A proline set within a strand, offering a small nonpolar ring for a binder to lean on, is the landmark of this site. The target is a bacterial clan AA aspartic protease, or possibly one domain of it, and the binder is a nanobody. Every structure and binding outcome here comes from computation, and none has been measured.

Target sequence: MFLKGHITEDLEPILNDLFILGKSGSKLPLHAILDTGFNGELALPMKLKSSSQLSPLGVKSFELANGQIVQQEIFLATLLIDKKRFPVEATLTHSTTALIGMELIRNRVSIFNLKTNKISVR

Starting nanobody: QVQLQESGGGLVQPGGSLRLSCAASGSTSSIDYMGWYRQVPGKERELVATIRSNGSRYFADSARGRFTISRGNAKNTVYLQMNNLKPEDTAVYYCWSLPAIVEEGPTWGQGTQVTVSS

Co-folded model of the target and the binder:
Amino acid sequence: MFLKGHITEDLEPILNDLFILGKSGSKLPLHAILDTGFNGELALPMKLKSSSQLSPLGVKSFELANGQIVQQEIFLATLLIDKKRFPVEATLTHSTTALIGMELIRNRVSIFNLKTNKISVR
Amino acid sequence: QVQLQESGGGLVQPGGSLRLSCAASGSTSSIDYMGWYRQVPGKERELVATIRSNGSRYFADSARGRFTISRGNAKNTVYLQMNNLKPEDTAVYYCWSLPAIVEEGPTWGQGTQVTVSS
């Protein structure tokens, strides 16, 4: 079992027990949605930037829905999942909710069970 | 375990070029990230360039357009081609690597000195 989560009354697929490595070596809890519309690994809330252990990787260009091209900083971050450390690429988001994207779960089976309101990634 | 060995550093005039190499040995199939940091004495290490197992390449702003990063045929060697070198590129360059699941943090090479001066 790689990731577990639950589906809220508002149909949000929230992941349980997900943390990011902090600057002091602490583990910082993430309020994160598993988002099949996000192709990256992690979108990290801006408010967590200063407390998280991040290393710059570079800049990436993104095309917005309106065709605009924007530049975003890409960081190396460390996700903590079931006591294991996973280096991941992180972008920053202005939302208070983190996103976990398709690149993190590729080559895995994901189950969204709306009868039991449970999510699993194996 | 993974061991990293840098080579290719040296003295070069401004505007010149150098090619750094980093050879990985040991359990190299687990490596996901490889790349280069540099360090000027008294300052923290700064990222220069990274290549991932999925082929993605990343550069610090100071390196973009002047440096390229590539892998050798066996994928155990990473190269940093540095062109149009400037005095501010003078530093010790460290190869580094990370596996997809990390227990102890990155593996670092011993460093290779690059000096750009007239």

Numbering is sequential along each chain, not by an antibody scheme. The landmark is target P87, which lies on a face of strands together with L57, I74 and L76, near the acidic E41 and E89. The nanobody covers this face with its three CDR loops and framework L47. All swaps are in the binder, and each variant is made from and compared with the template, the best design so far.

## Variant 1: N54K+L98I

This variant is predicted to be a weaker binder. In CDR2, N54 only grazes target E103, whereas K54 forms salt bridges with target E41 and E103. In CDR3, isoleucine keeps the contact that L98 makes with target P87. These contacts do not explain the decline, and the starting design remains the template.

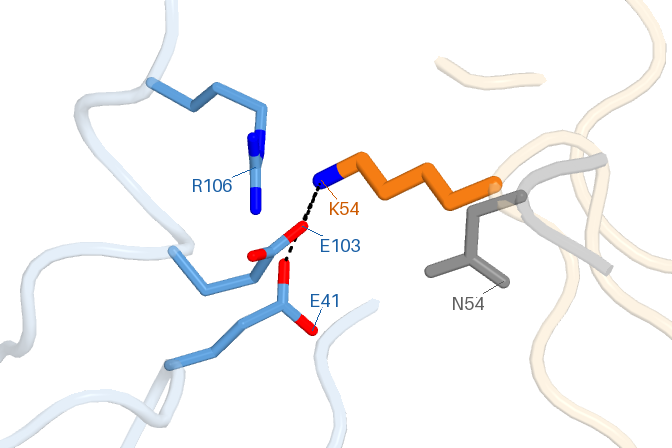
N54K near target E41, E103 and R106, with the old side chain gray, the new one orange and target residues blue. Here and below, any dashes link polar atoms that lie close in one sampled model; the text counts only contacts that most of the models share.

## Variant 2: Y58R+I101Y

Predicted binding goes down sharply. Binder Y58 in CDR2 lies against target L57, I74 and E89 and hydrogen-bonds to E89, while binder I101 in CDR3 rests on target K84 and F86. The variant has no reliable placement. Arginine could in principle pair with E89, but it is probably a poor cover for the nonpolar residues alongside. The bulkier tyrosine at 101 may also interfere.

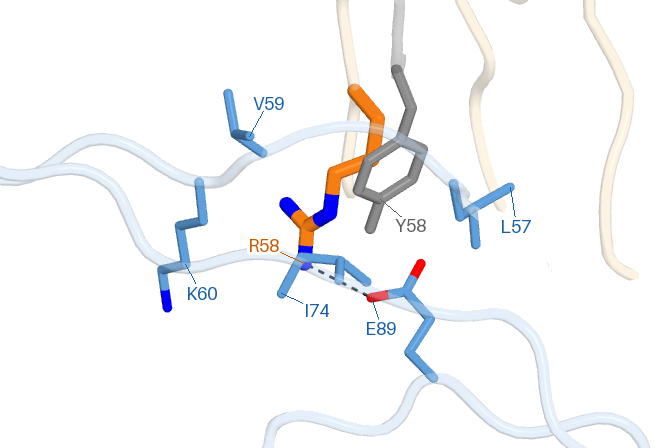
Y58R with target L57, V59, K60, I74 and E89.

## Variant 3: Y33P+T50A

With these swaps, the modelled association deteriorates badly. Binder Y33 in CDR1 sits against target L76 and P87, and T50 in CDR2 touches target L57. No dependable complex emerges for the variant. Both swaps shorten side chains that meet nonpolar surface, and proline also constrains the backbone, so either could be responsible.

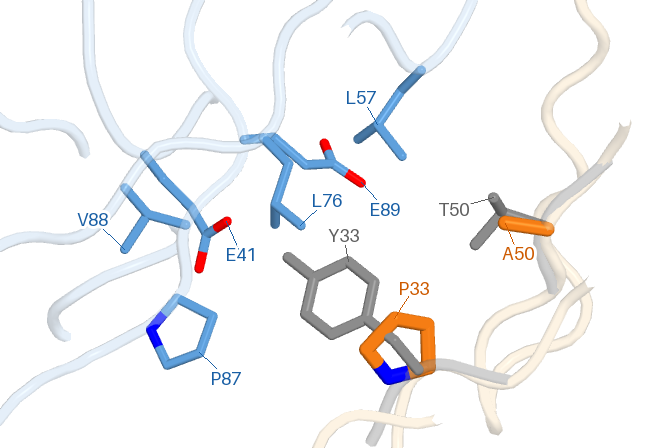
Y33P+T50A laid onto the template's pose, near target L57, L76, P87 and E89.

## Variant 4: R52Y+L98R

The variant behaves as a severely compromised binder in the prediction. R52 in CDR2 forms salt bridges with target E41 and E89, which tyrosine cannot reproduce. L98R meanwhile puts a charge where leucine meets target P87. The binding mode becomes uncertain, plausibly because both positions lose the chemistry that matches their surroundings.

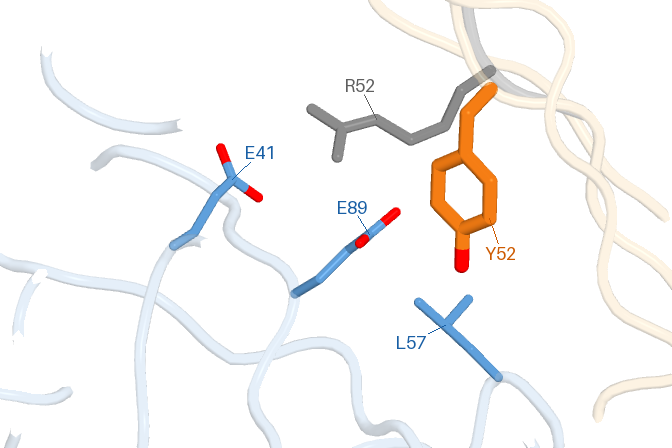
R52Y laid onto the template's pose, with target E41, L57 and E89.

## Variant 5: Y33D

Computed binding falls steeply, and here a single swap is the cause. The ring that covers target L76 and P87 gives way to a short carboxylate, and no convincing pose remains. Aspartate probably leaves this nonpolar patch uncovered while bringing negative charge toward target E41 and E89.

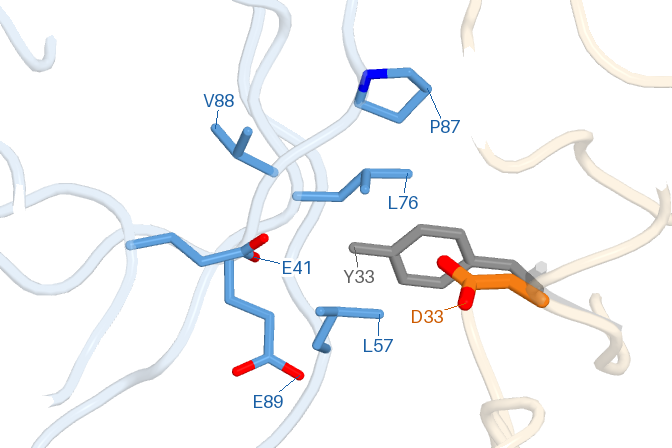
Y33D laid onto the template's pose, near target E41, L76, P87 and E89.

## Variant 6: Y58S+L98M+V102Q

The predicted association is much poorer. Serine removes the ring that spans target L57 and I74, and the other swaps alter the CDR3 side chains beside target P87. Binder V102 also makes a backbone-to-backbone hydrogen bond with target R85. Glutamine could in principle keep that bond, but the variant cannot be placed with confidence, and the blame cannot be divided.

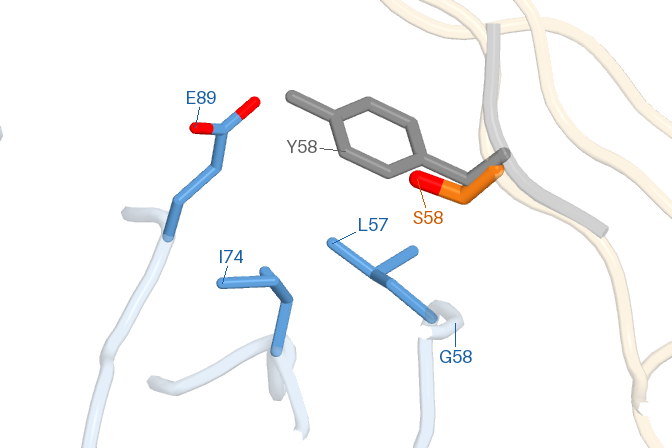
Y58S laid onto the template's pose, with target L57, G58, I74 and E89.

## Variant 7: I101L

This variant is expected to be a far weaker binder. Binder I101 lies against target K84 and F86, and its leucine isomer yields no trustworthy complex. The original contacts do not explain so large an effect. Since only the branch point moves, the inference is that shape or loop conformation matters here, beyond hydrophobicity alone.

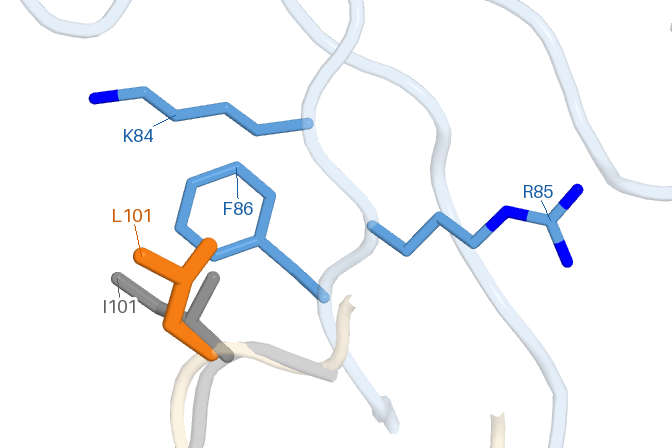
I101L beside target K84, R85 and F86.

## Variant 8: R52L+F59H

Predicted binding drops a long way. Leucine cannot replace the salt bridges from R52 to target E41 and E89, and the pose is left in doubt. Binder F59 in CDR2 only brushes target L57, G58 and V59. The lost charge is therefore the likelier cause, although it is not tested alone.

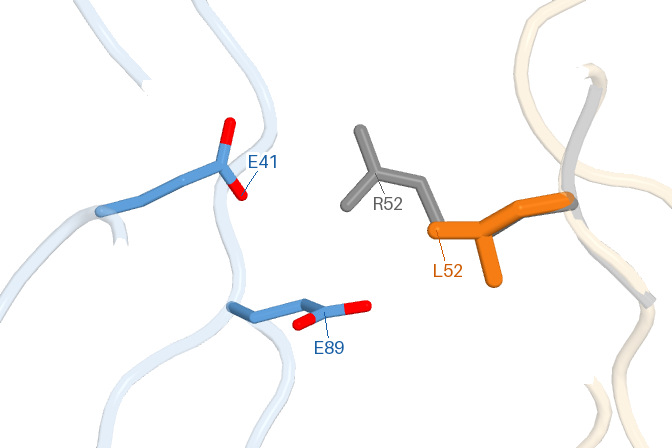
R52L laid onto the template's pose, facing target E41 and E89.

## Variant 9: Y58F+P106K

With this pair, the modelled association improves. F58 gives up the hydrogen bond to target E89, yet still lies against L57, I74 and E89 and now reaches K60. In CDR3, P106 has no steady contact, while K106 skims target S55 and L76. Binder W96 loses its contact with target L76.

The hydroxyl at 58 appears dispensable when the ring stays, though neither swap can claim the gain alone. Both carry forward into the new template.

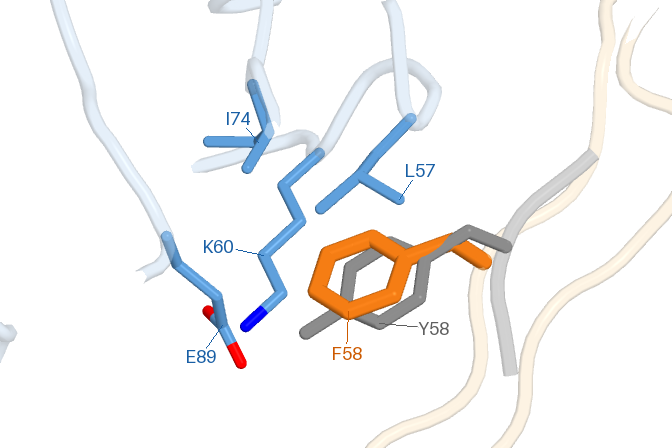
Y58F with target L57, K60, I74 and E89.

## Variant 10: F58V+L98V+I101W

The variant is computed to be a much poorer binder. Valine shortens both F58, which spans target L57 and I74, and L98, which in this template reaches target L76 as well as P87. Tryptophan greatly enlarges the side chain beside target K84 and F86. No reliable pose is found, suggesting that nonpolar replacements must also be the right size.

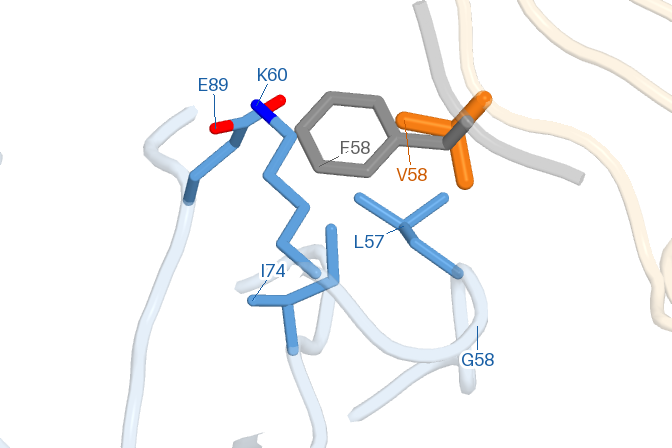
F58V with target L57, G58, K60, I74 and E89.

## Variant 11: Y33F

Predicted binding goes up. In the template, binder Y33 rests on target L76 and P87 and hydrogen-bonds to the backbone of E89. F33 loses that bond, keeps L76 and P87, and adds contact with target V88.

This swap isolates the hydroxyl. Burying a polar group costs its interactions with water, and one hydrogen bond may not repay that cost. The plain ring may also settle more closely on the strand. Y33F joins the template.

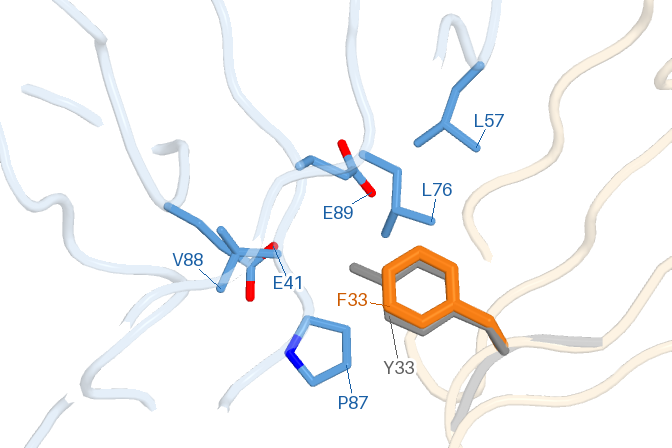
Y33F near target L76, P87, V88 and E89.

## Variant 12: R52K+A100G+K106Q

The modelled association worsens greatly. Binder R52 pairs with target E41 and E89, while A100 in CDR3 lightly touches target R85, F86 and P87, and K106 grazes target L76. The variant has no settled placement even though position 52 stays positive. Lysine may be unable to span the glutamates as arginine's broad guanidinium does, or glycine may loosen CDR3.

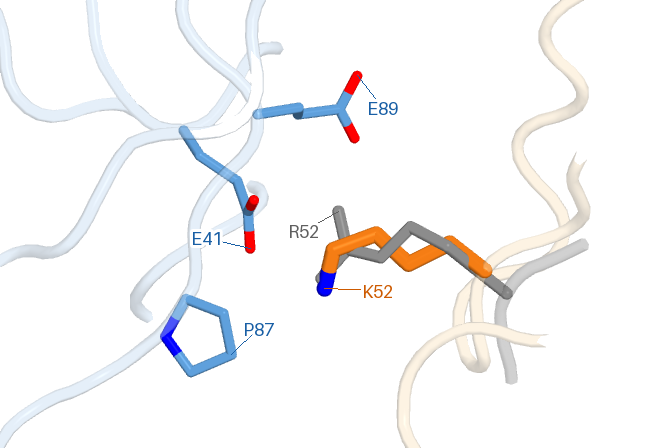
R52K with target E41, P87 and E89.

## Variant 13: R52M+V102Y

This variant is predicted to be a badly compromised binder. Methionine keeps a long side chain at 52 but has no charge for target E41 and E89. Tyrosine adds bulk where V102 fits against target R85 and P87, which could disturb the backbone hydrogen bond to R85. Either might account for the absence of a credible complex.

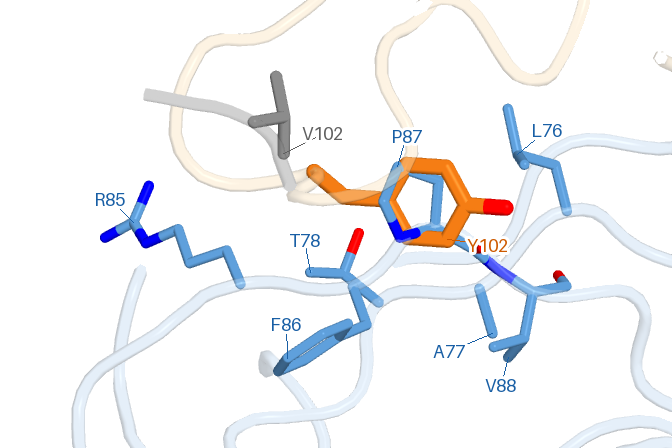
V102Y laid onto the template's pose, near target L76, T78, R85 and P87.

## Variant 14: F33I+S56N+L98F

Computed binding goes far down. Binder F33 and L98 both lie against target L76 and P87, and the swaps remove a ring from one position and add one at the other. S56 in CDR2 is only marginally in touch with target K60 and E89. The pose becomes unreliable, suggesting that the aromatic and aliphatic shapes cannot simply trade places, though S56N may contribute.

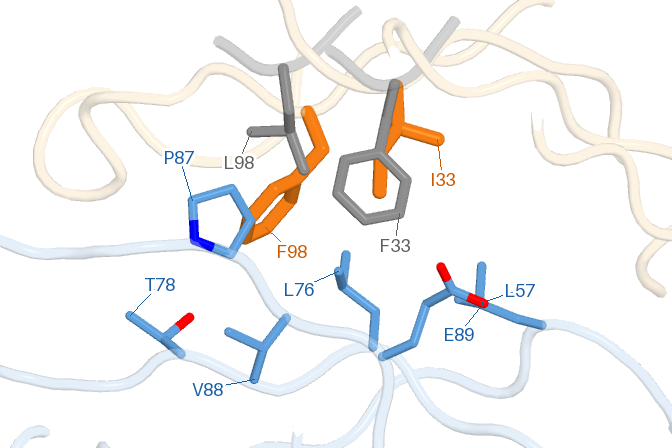
F33I+L98F near target L76, P87, V88 and E89.

## Variant 15: F59W+P99F

With these swaps, the predicted association weakens. Binder W59, like F59, only skirts target L57 and G58, and F99 in CDR3 grazes target P87 just as P99 does. The larger rings gain no firm contact. The contacts do not explain the decline, although replacing proline could make the loop less rigid.

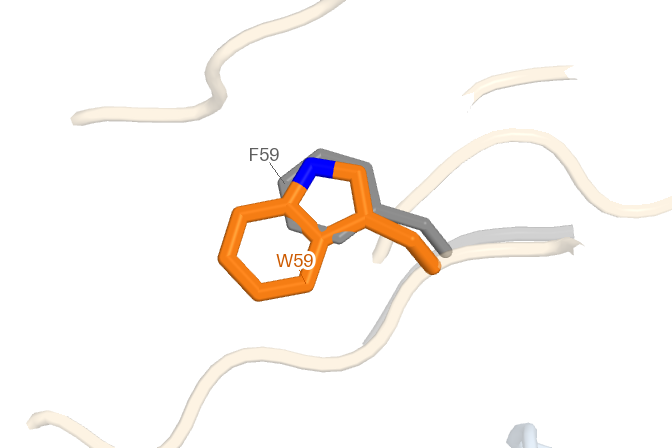
F59W, with no target residue close enough to be drawn.

## Variant 16: R57I+I101P+K106P

The variant behaves as an improved binder in the prediction. Binder position 57 in CDR2 has no steady contact before or after. P101 keeps the contacts of isoleucine with target K84 and F86, and restoring P106 removes a glancing touch on target L76. Binder F58 gains contact with target G58.

Proline may hold CDR3 in a suitable shape, which would fit the poor result with the more flexible leucine at 101. No swap is isolated, however, and all three enter the template.

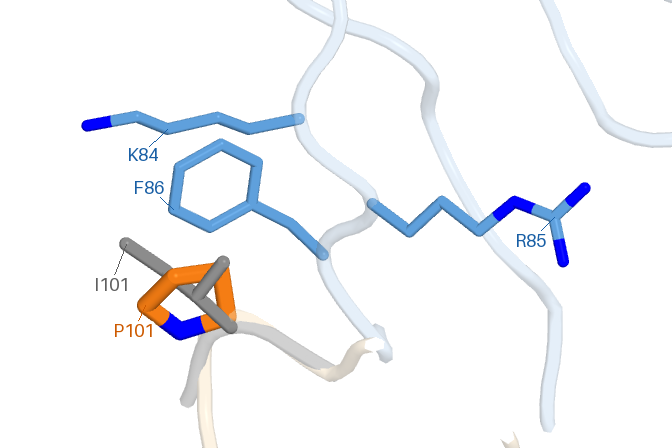
I101P beside target K84, R85 and F86.

## Variant 17: N54K+F58T+E103W

Predicted binding falls heavily. Binder N54 hydrogen-bonds to target E103, and K54 replaces this with salt bridges to target E41 and E103. Binder F58 covers target L57, G58, K60, I74 and E89, but T58 retains only L57. The binder's own E103, in CDR3, grazes target R85, whereas W103 has no steady contact. Elsewhere, binder F33 exchanges target V88 for E89, and A100 settles against target P87.

Losing the ring at 58 is the most visible damage and a likely cause. The added salt bridges do not make up for what is lost.

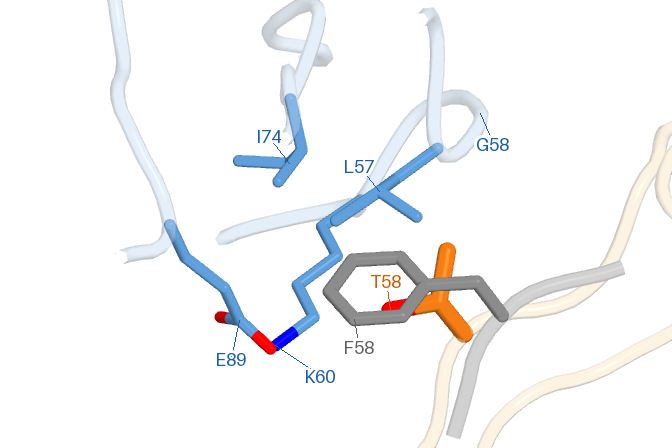
F58T with target L57, G58, K60, I74 and E89.

## Variant 18: T50L+L98M

The modelled association deteriorates. Though larger than threonine, binder L50 makes only slight contact with target L57. M98 keeps target P87 but loses L76. Binder A100 gains contact with P87, while F33 loses target V88 and F58 loses target G58. The swaps appear to shift the fit of the neighbouring rings, and the template stays.

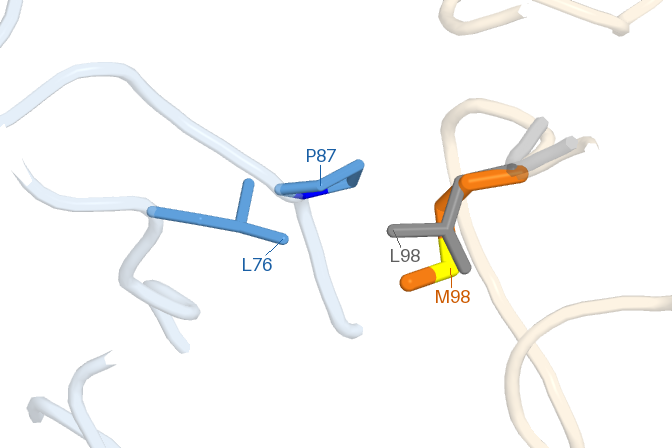
L98M with target L76 and P87.

## What the target wants

The best design is variant 16, which differs from the start by Y33F+R57I+Y58F+I101P. It is predicted to bind far better than the starting nanobody, with a confidently modelled interface.

Final sequence: QVQLQESGGGLVQPGGSLRLSCAASGSTSSIDFMGWYRQVPGKERELVATIRSNGSIFFADSARGRFTISRGNAKNTVYLQMNNLKPEDTAVYYCWSLPAPVEEGPTWGQGTQVTVSS

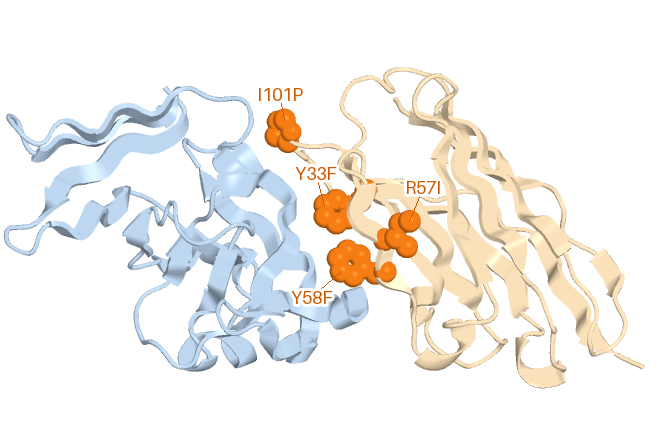
The whole final complex, with the target pale blue, the binder pale orange and side chains that differ from the start as orange spheres.

The predictions favor phenylalanine at binder 33, over target L76, P87 and V88, and at binder 58, over target L57 and I74. Neither ring needs a hydroxyl. Binder L98 shares the cover of L76 and P87, while L47 and T50 meet L57. In CDR3, the favored arrangement has proline at 101 against target K84 and F86, and valine at 102, whose backbone bonds to target R85.

On the polar side, the predictions favor arginine at binder 52 to bridge target E41 and E89. Binder N54 adds a hydrogen bond to target E103, and S56 bonds to target K60 and E89.

They disfavor removing either ring, replacing R52 or L98, and putting leucine or a large aromatic at 101. Extra salt bridges from 54 and extra bulk at 50, 59 or 99 bring no predicted gain in the combinations tried. Only Y33D, Y33F and I101L are tested alone, so the other preferences are inferred from grouped swaps and modelled contacts.